# Side-chain swaps in a minibinder against the chi subunit of Caldithrix abyssi DNA polymerase III

Target, DNA polymerase III chi subunit: MQKIIFIELPVARKEQYVTDITESLFALNKSIHIFAQKNNLVALDRLLWVRKPDSFLPHAIFQESDQENPDLLEPILLIDRPVRLTADVLILHDPLPVDQIGSYEIIIDFAELYDQNRLKDSRQRYKVFRDSGRFDLSFEKLGSFLKLIKAS

Starting binder: SVSEEEKREIRKELLKLIDEAEKAVLSGDKEKMIEVHEKVRALIKKLSNREVKKLVADLIWLMAEAHKDNVKGDKEAVRRRFNEYREKVKRVLG

Computed backbone of the complex, before any changes:
């Protein structure tokens, strides 16, 4: 079964958290897709380059022409739609319907504790994922998640 | 298939990018590393042969790994990685 981990976010710094999670996974040699709506992709693209002065996180925004050569892509891809490409990890910066989630080892979603509407939406997504029968579901704090992936 | 003339042109451009990449990594010049990454992606888009595209794309992964070595202060490891990649380029492109 695929794993979905809901990372609890106590403050409204989601892009920074996504960048930090991405860096930690990349340090473990994981390939990563980050799903986001177009307006959020531009911010994530910039932040992945500049957030930490001593890191270099090769990434690109997915273009349709890239689909023909999947093994030629950067280890980190920003996507605004489901893709046929594979990666180790999918990070759901923005929600993606369950029927559009492809095959990944780990899927990361978020429980945004600072926003009651988004928190309610994440609980609804949890129920949909659970009822699909496709996933092992868990919640983690960011610190616990980072310890967990480093131990594996 | 790739002609010998095309291989020579690709090799010339790639060797230039390798030198730029190595200098950027050793100096810790992240903005130059990003610039090289963009040039590598542009070169890949001009290519048709899958093996050559894969070879060129390897430079992006190489820069990321060499950067980790440089942050640890291991300059010799950086130079070793780039020299190994140069030997691979010779085997594939002549």
């Amino acid at each position: 079964m695929q794993k979905i981990i809901f990372i609890e976010l106590p403050v409204a710094r989601k892009e920074q958290y996504v960048t930090d999670i991405t860096e930690s996974l990349f340090a473990l040699n994981k390939s990563i897709h980050i799903f986001a709506q177009k307006n959020n992709l531009v911010a994530l693209d910039r932040l992945l380059w500049v957030r930490k002065p001593d890191s270099f996180l090769p990434h690109a925004i997915f273009q349709e022409s890239d689909q023909e050569n999947p093994d030629l892509l950067e280890p980190i891809l920003l996507i605004d739609r489901p893709v046929r490409l594979t990666a180790d990890v999918l990070i759901l910066h923005d929600p993606l319907p369950v029927d559009q989630i492809g095959s990944y080892e780990i899927i990361i979603d978020f429980a945004e504790l600072y926003d009651q509407n988004r928190l309610k939406d994440s609980r609804q997504r949890y129920k949909v994922f659970r009822d699909s029968g496709r996933f092992d579901l868990s919640f983690e704090k960011l610190g616990s998640f980072l310890k967990l992936i480093k131990a594996s | 298939s790739v002609s010998e003339e095309e291989k020579r042109e690709i090799r010339k451009e790639l060797l230039k990018l390798i030198d730029e990449a190595e200098k950027a990594v050793l100096s810790g010049d992240k903005e130059k590393m990003i610039e090289v990454h963009e040039k590598v992606r542009a070169l890949i888009k001009k290519l048709s042969n899958r093996e050559v595209k894969k070879l060129v794309a390897d430079l992006i992964w190489l820069m990321a790994e060499a950067h980790k070595d440089n942050v640890k202060g291991d300059k010799e490891a950086v130079r070793r990685r780039f020299n190994e990649y140069r030997e691979k380029v010779k085997r594939v492109l002549g």

All structures and binding effects were computed, not measured.

## 1. Positions 54 and 63

The candidate swapped K to A at position 54 and M to R at 63, both in helix 3. K54 had grazed target D71 and L72, while M63 lay against target F56. This variant was predicted to engage the target less strongly than the starting design. R63 still met F56, but its charge may have suited that aromatic neighbor poorly; the shortening at 54 could also have contributed.

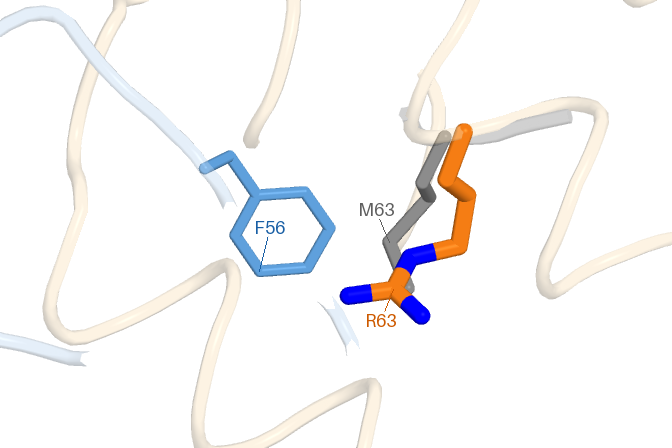
M to R at position 63 beside target F56, with the old side chain gray, the new one orange and target residues blue. Each close-up shows one of several predicted models, with close polar atoms joined by dashes; the text counts only contacts that most of the models share.

## 2. Positions 64 and 71

Helix 3 received A to L at position 64 and V to F at 71. A64 had contacted target F26 and P58; V71 had skimmed target D54. The predicted effect on binding was positive, and the candidate became the working design. L64 added target F56, and F71 rested on target P53 and D54, plausibly covering more nonpolar surface.

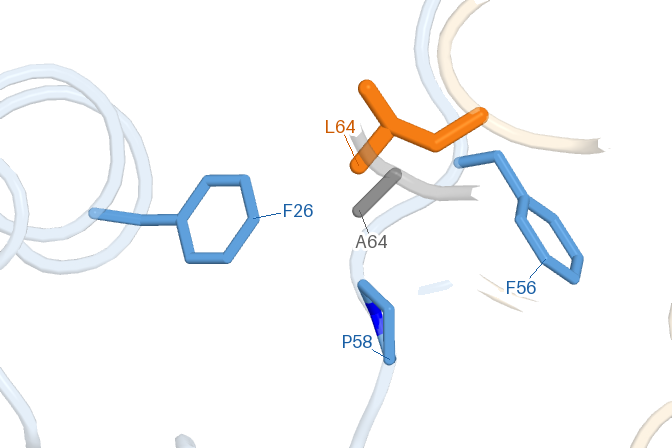
A to L at position 64, with target F26, F56 and P58.

## 3. Positions 31 and 71

The swaps were E to K at position 31 (helix 2) and F to Y at 71. E31 had formed a salt bridge with target R46, and F71 had covered target P53 and D54. For binding, the pair presumably made the binder inferior to the working design. Y71 kept the packing but K31 found no stable partner, suggesting a cost from placing positive charge near R46.

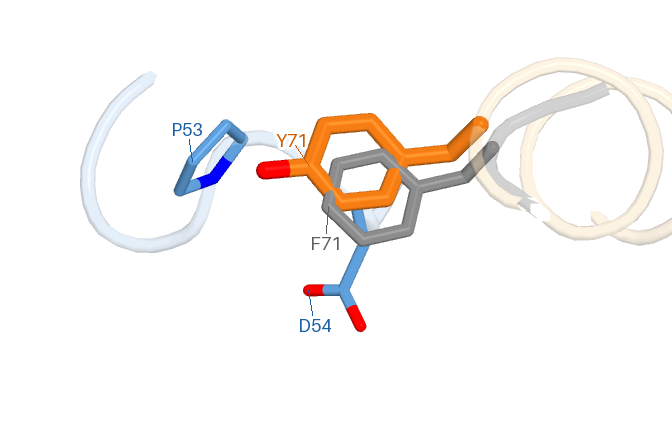
F to Y at position 71, with target P53 and D54.

## 4. Positions 44 and 63

This candidate carried I to Q at position 44 (helix 2) and M to Q at 63, whose old side chains had contacted target L73 and F56, respectively. It was modelled to bind about as strongly as the working design, which was retained. Q44 only brushed target L72, while Q63 stayed on F56. Both sites apparently tolerated an uncharged polar group.

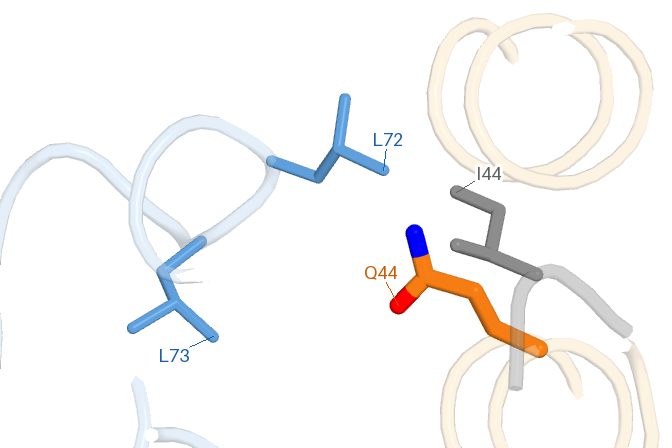
I to Q at position 44, with target L72 and L73.

## 5. Positions 30 and 45

Helix 2 received K to Q at position 30 and K to H at 45. K30 had hydrogen-bonded to the target backbone at W49, K52 and S55, and K45 to target Q63. The computed effect on binding was strongly negative. Q30 lost the S55 bond, while H45 bonded to target D66. Lysine's charged tip probably suited the clustered backbone carbonyls better, although the swaps were not separated.

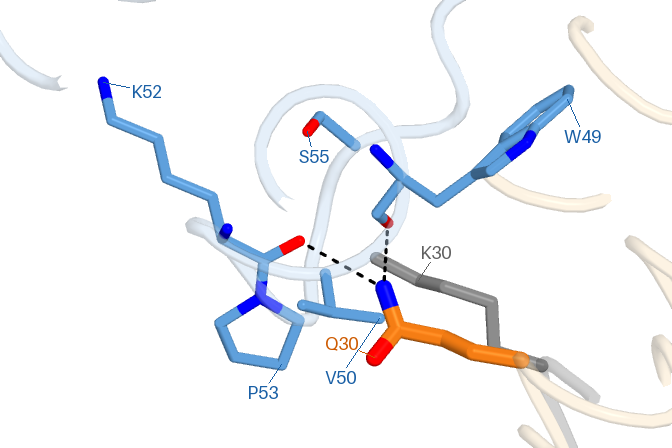
K to Q at position 30, with target W49, K52, P53 and S55.

## 6. Positions 60 and 61

The swaps, in helix 3, were I to F at position 60 and W to I at 61. I60 had contacted target P58 and L73; W61 had contacted target F26 and P75. Together they presumably made a superior binder, which became the working design. F60 lay on target P58 and E74, I61 kept F26, and binder H37 gained a hydrogen bond to the target H59 backbone. Redistributing bulk may have seated the helices better.

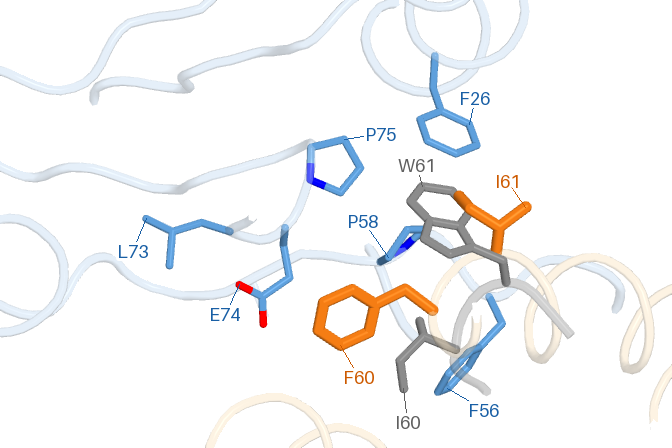
I to F at position 60 and W to I at 61, with target F26, P58, L73, E74 and P75.

## 7. Positions 37 and 41

Helix 2 received H to F at position 37 and R to Q at 41. H37 had packed against target W49 and P58 and hydrogen-bonded to target E74 and the H59 backbone. R41 had formed salt bridges with target D66 and E74. The variant was predicted to bind far less strongly than the working design. No reliable binding arrangement emerged, perhaps because both partners of E74 were removed.

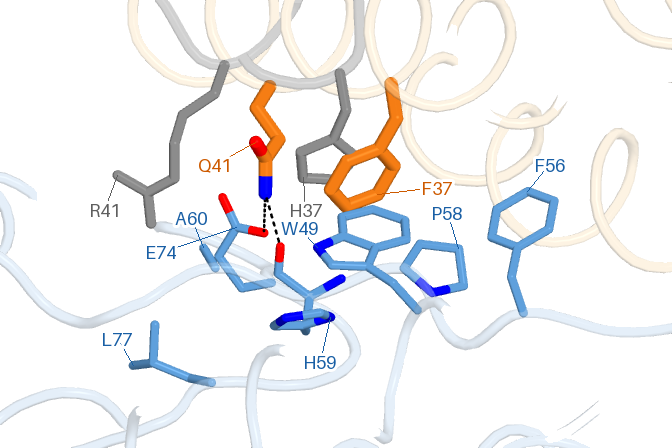
H to F at position 37 and R to Q at 41, with target W49, P58, H59 and E74.

## 8. Positions 50 and 71

The candidate combined R to Q at position 50 (helix 3) with F to A at 71. R50 had paired with target D71, and binder F71 had covered target P53 and D54. The predicted effect on binding was strongly negative. Q50 scarcely reached D71 and A71 lost P53, so charge pairing and ring packing were both possible costs.

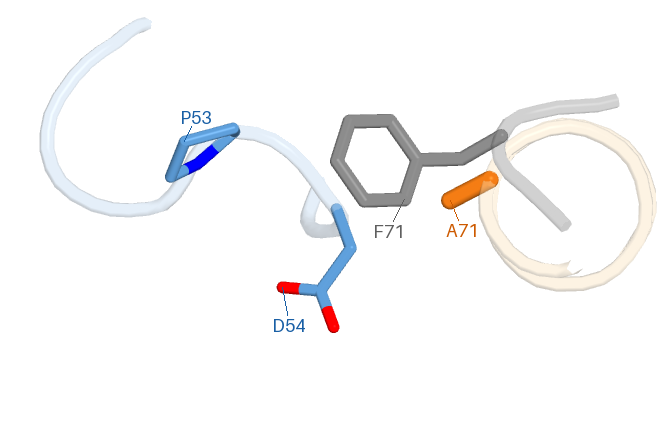
F to A at position 71, with target P53 and D54.

## 9. Positions 37 and 50

H to S at position 37 accompanied R to Q at 50. H37 had bonded to target H59 and E74, and R50 had paired with target D71. The swaps presumably left the binder far inferior to the working design. S37 only skimmed target W49, F56 and P58, and the D71 salt bridge disappeared. Serine was probably too short to replace histidine's packing or bonds.

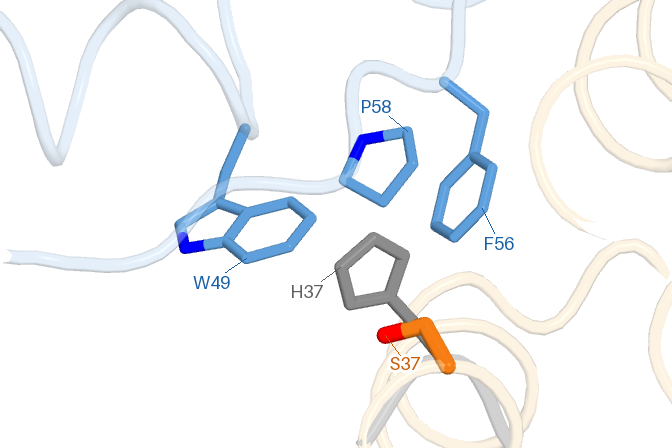
H to S at position 37, with target W49, F56 and P58 and the old binder overlaid on the new pose.

## 10. Positions 45 and 50

The swaps were K to R at position 45 and R to E at 50. K45 had engaged target Q63, S65 and D66; R50 had paired with target D71. Predicted binding was about as strong as that of the working design, which stayed. R45 kept the D66 salt bridge. E50 had no lasting contact, but binder K53 paired with D71, possibly compensating.

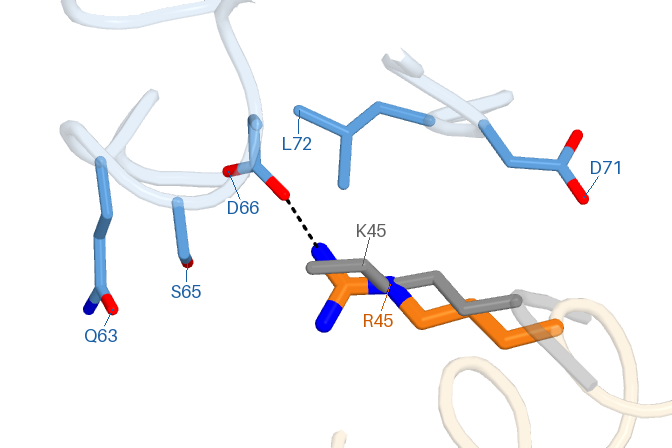
K to R at position 45, with target Q63, S65 and D66.

## 11. Positions 37 and 45

This candidate carried H to N at position 37 and K to I at 45. H37 had bonded to target H59 and E74, and K45 to target Q63, S65 and D66. The modelled effect on binding was strongly negative. N37 still met target W49 and P58, and I45 reached target L72, but packing apparently could not replace the lost polar bonds.

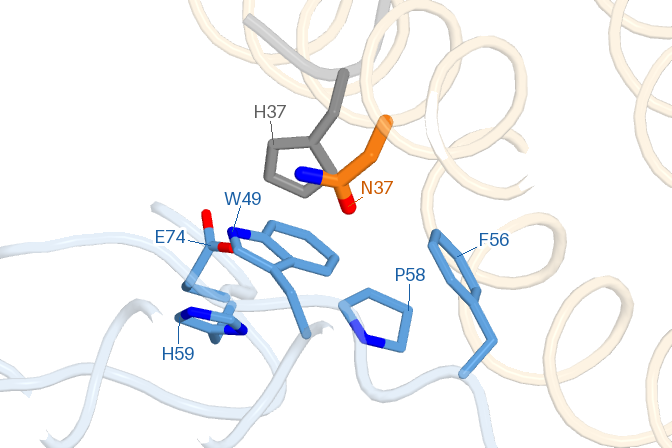
H to N at position 37, with target W49, P58, H59 and E74.

## 12. Positions 41 and 68

The swaps were R to K at position 41 and K to N at 68 (helix 3). R41 had bridged target D66 and E74; K68 had grazed target D54. The resulting binder was presumably inferior to the working design. N68 bonded to the D54 backbone, but K41 formed neither salt bridge, suggesting that arginine's reach and broad head mattered beyond charge.

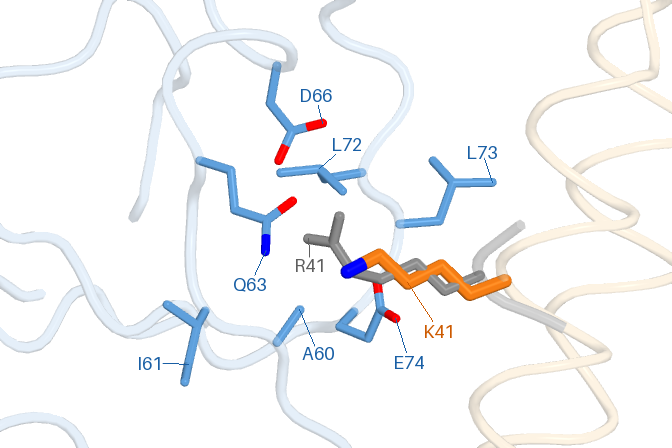
R to K at position 41, with target A60, D66 and E74.

## 13. Positions 34 and 64

I to V at position 34 (helix 2) accompanied L to K at 64. I34 had contacted target W49 and F56, and L64 target F26 and F56. The variant was predicted to bind less strongly than the working design. V34 lost F56, while K64 lay against target F26, F56 and P58, probably an unfavorable setting for a charge.

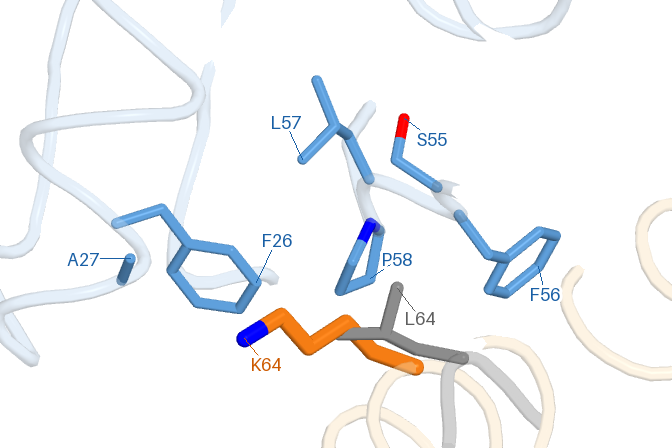
L to K at position 64, with target F26, F56 and P58.

## 14. Positions 45 and 60

The candidate combined K to Y at position 45 with F to R at 60. K45 had engaged target Q63, S65 and D66; F60 had lain on target P58 and E74. The computed effect on binding was roughly neutral, leaving the working design in place. Y45 hydrogen-bonded to D66, and R60 formed a salt bridge with E74, perhaps offsetting the lost P58 packing.

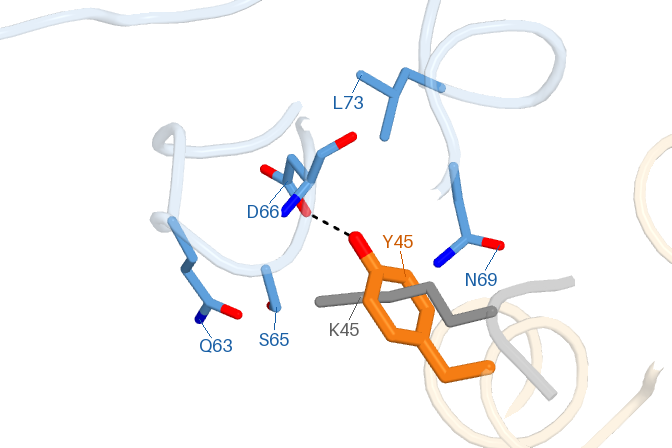
K to Y at position 45, with target Q63, S65 and D66.

## 15. Positions 34 and 50

The swaps were I to L at position 34 and R to Q at 50. I34 had contacted target W49 and F56; R50 had paired with target D71. The binder presumably became far inferior to the working design. L34 lost F56, and Q50 merely brushed target L72. Unlike in candidate 10, no replacement salt bridge to D71 appeared, which may explain part of the drop.

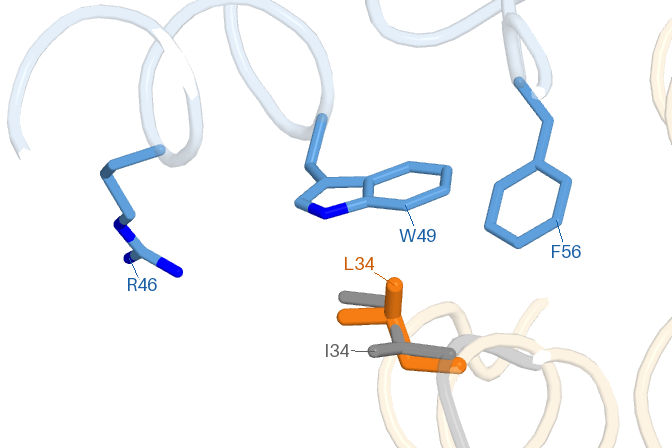
I to L at position 34, with target R46, W49 and F56.

## 16. Positions 54 and 64

This candidate carried K to E at position 54 and L to A at 64. K54 had rested on target L72, and L64 on target F26 and F56. It was predicted to engage the target more strongly than the working design and replaced it. E54 grazed target L73, while A64 regained target P58. Alanine may have fitted better alongside binder F60, but the contacts did not clearly explain the gain.

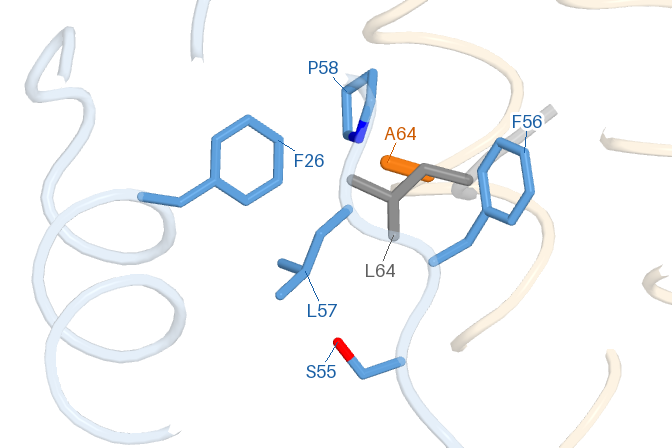
L to A at position 64, with target F26, F56 and P58.

## Final design and target preferences

Candidate 16 was the best overall, with a confidently modelled interface and far better predicted binding than the start. It retained K to E at position 54, I to F at 60, W to I at 61 and V to F at 71.

Final binder: SVSEEEKREIRKELLKLIDEAEKAVLSGDKEKMIEVHEKVRALIKKLSNREVKELVADLFILMAEAHKDNFKGDKEAVRRRFNEYREKVKRVLG

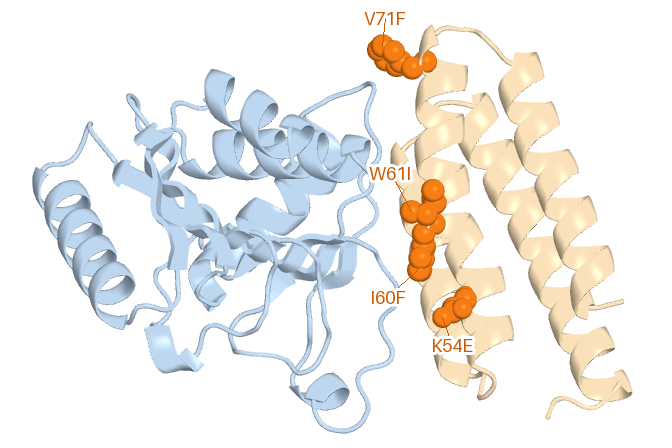
The final complex, with the target pale blue, the binder pale orange and side chains differing from the start as orange spheres.

Because swaps came in pairs, single-position preferences remained inferences. In binder helix 2, the predictions favored K30 against the target backbone at W49, K52 and S55, I34 on target W49 and F56, and H37 and R41 bonding to target H59 and E74. Position 45 accepted K, R or Y opposite target D66.

In binder helix 3, they favored a positive partner for target D71, from position 50 or 53, and nonpolar coverage of target F26, F56 and P58 by F60, I61, M63 and A64, although R60 and Q63 were tolerated. An aromatic ring at binder position 71 suited target P53. The predictions argued against replacing binder K30, I34, H37 or R41, and against glutamine at 50 or positive charge at 31, 63 or 64.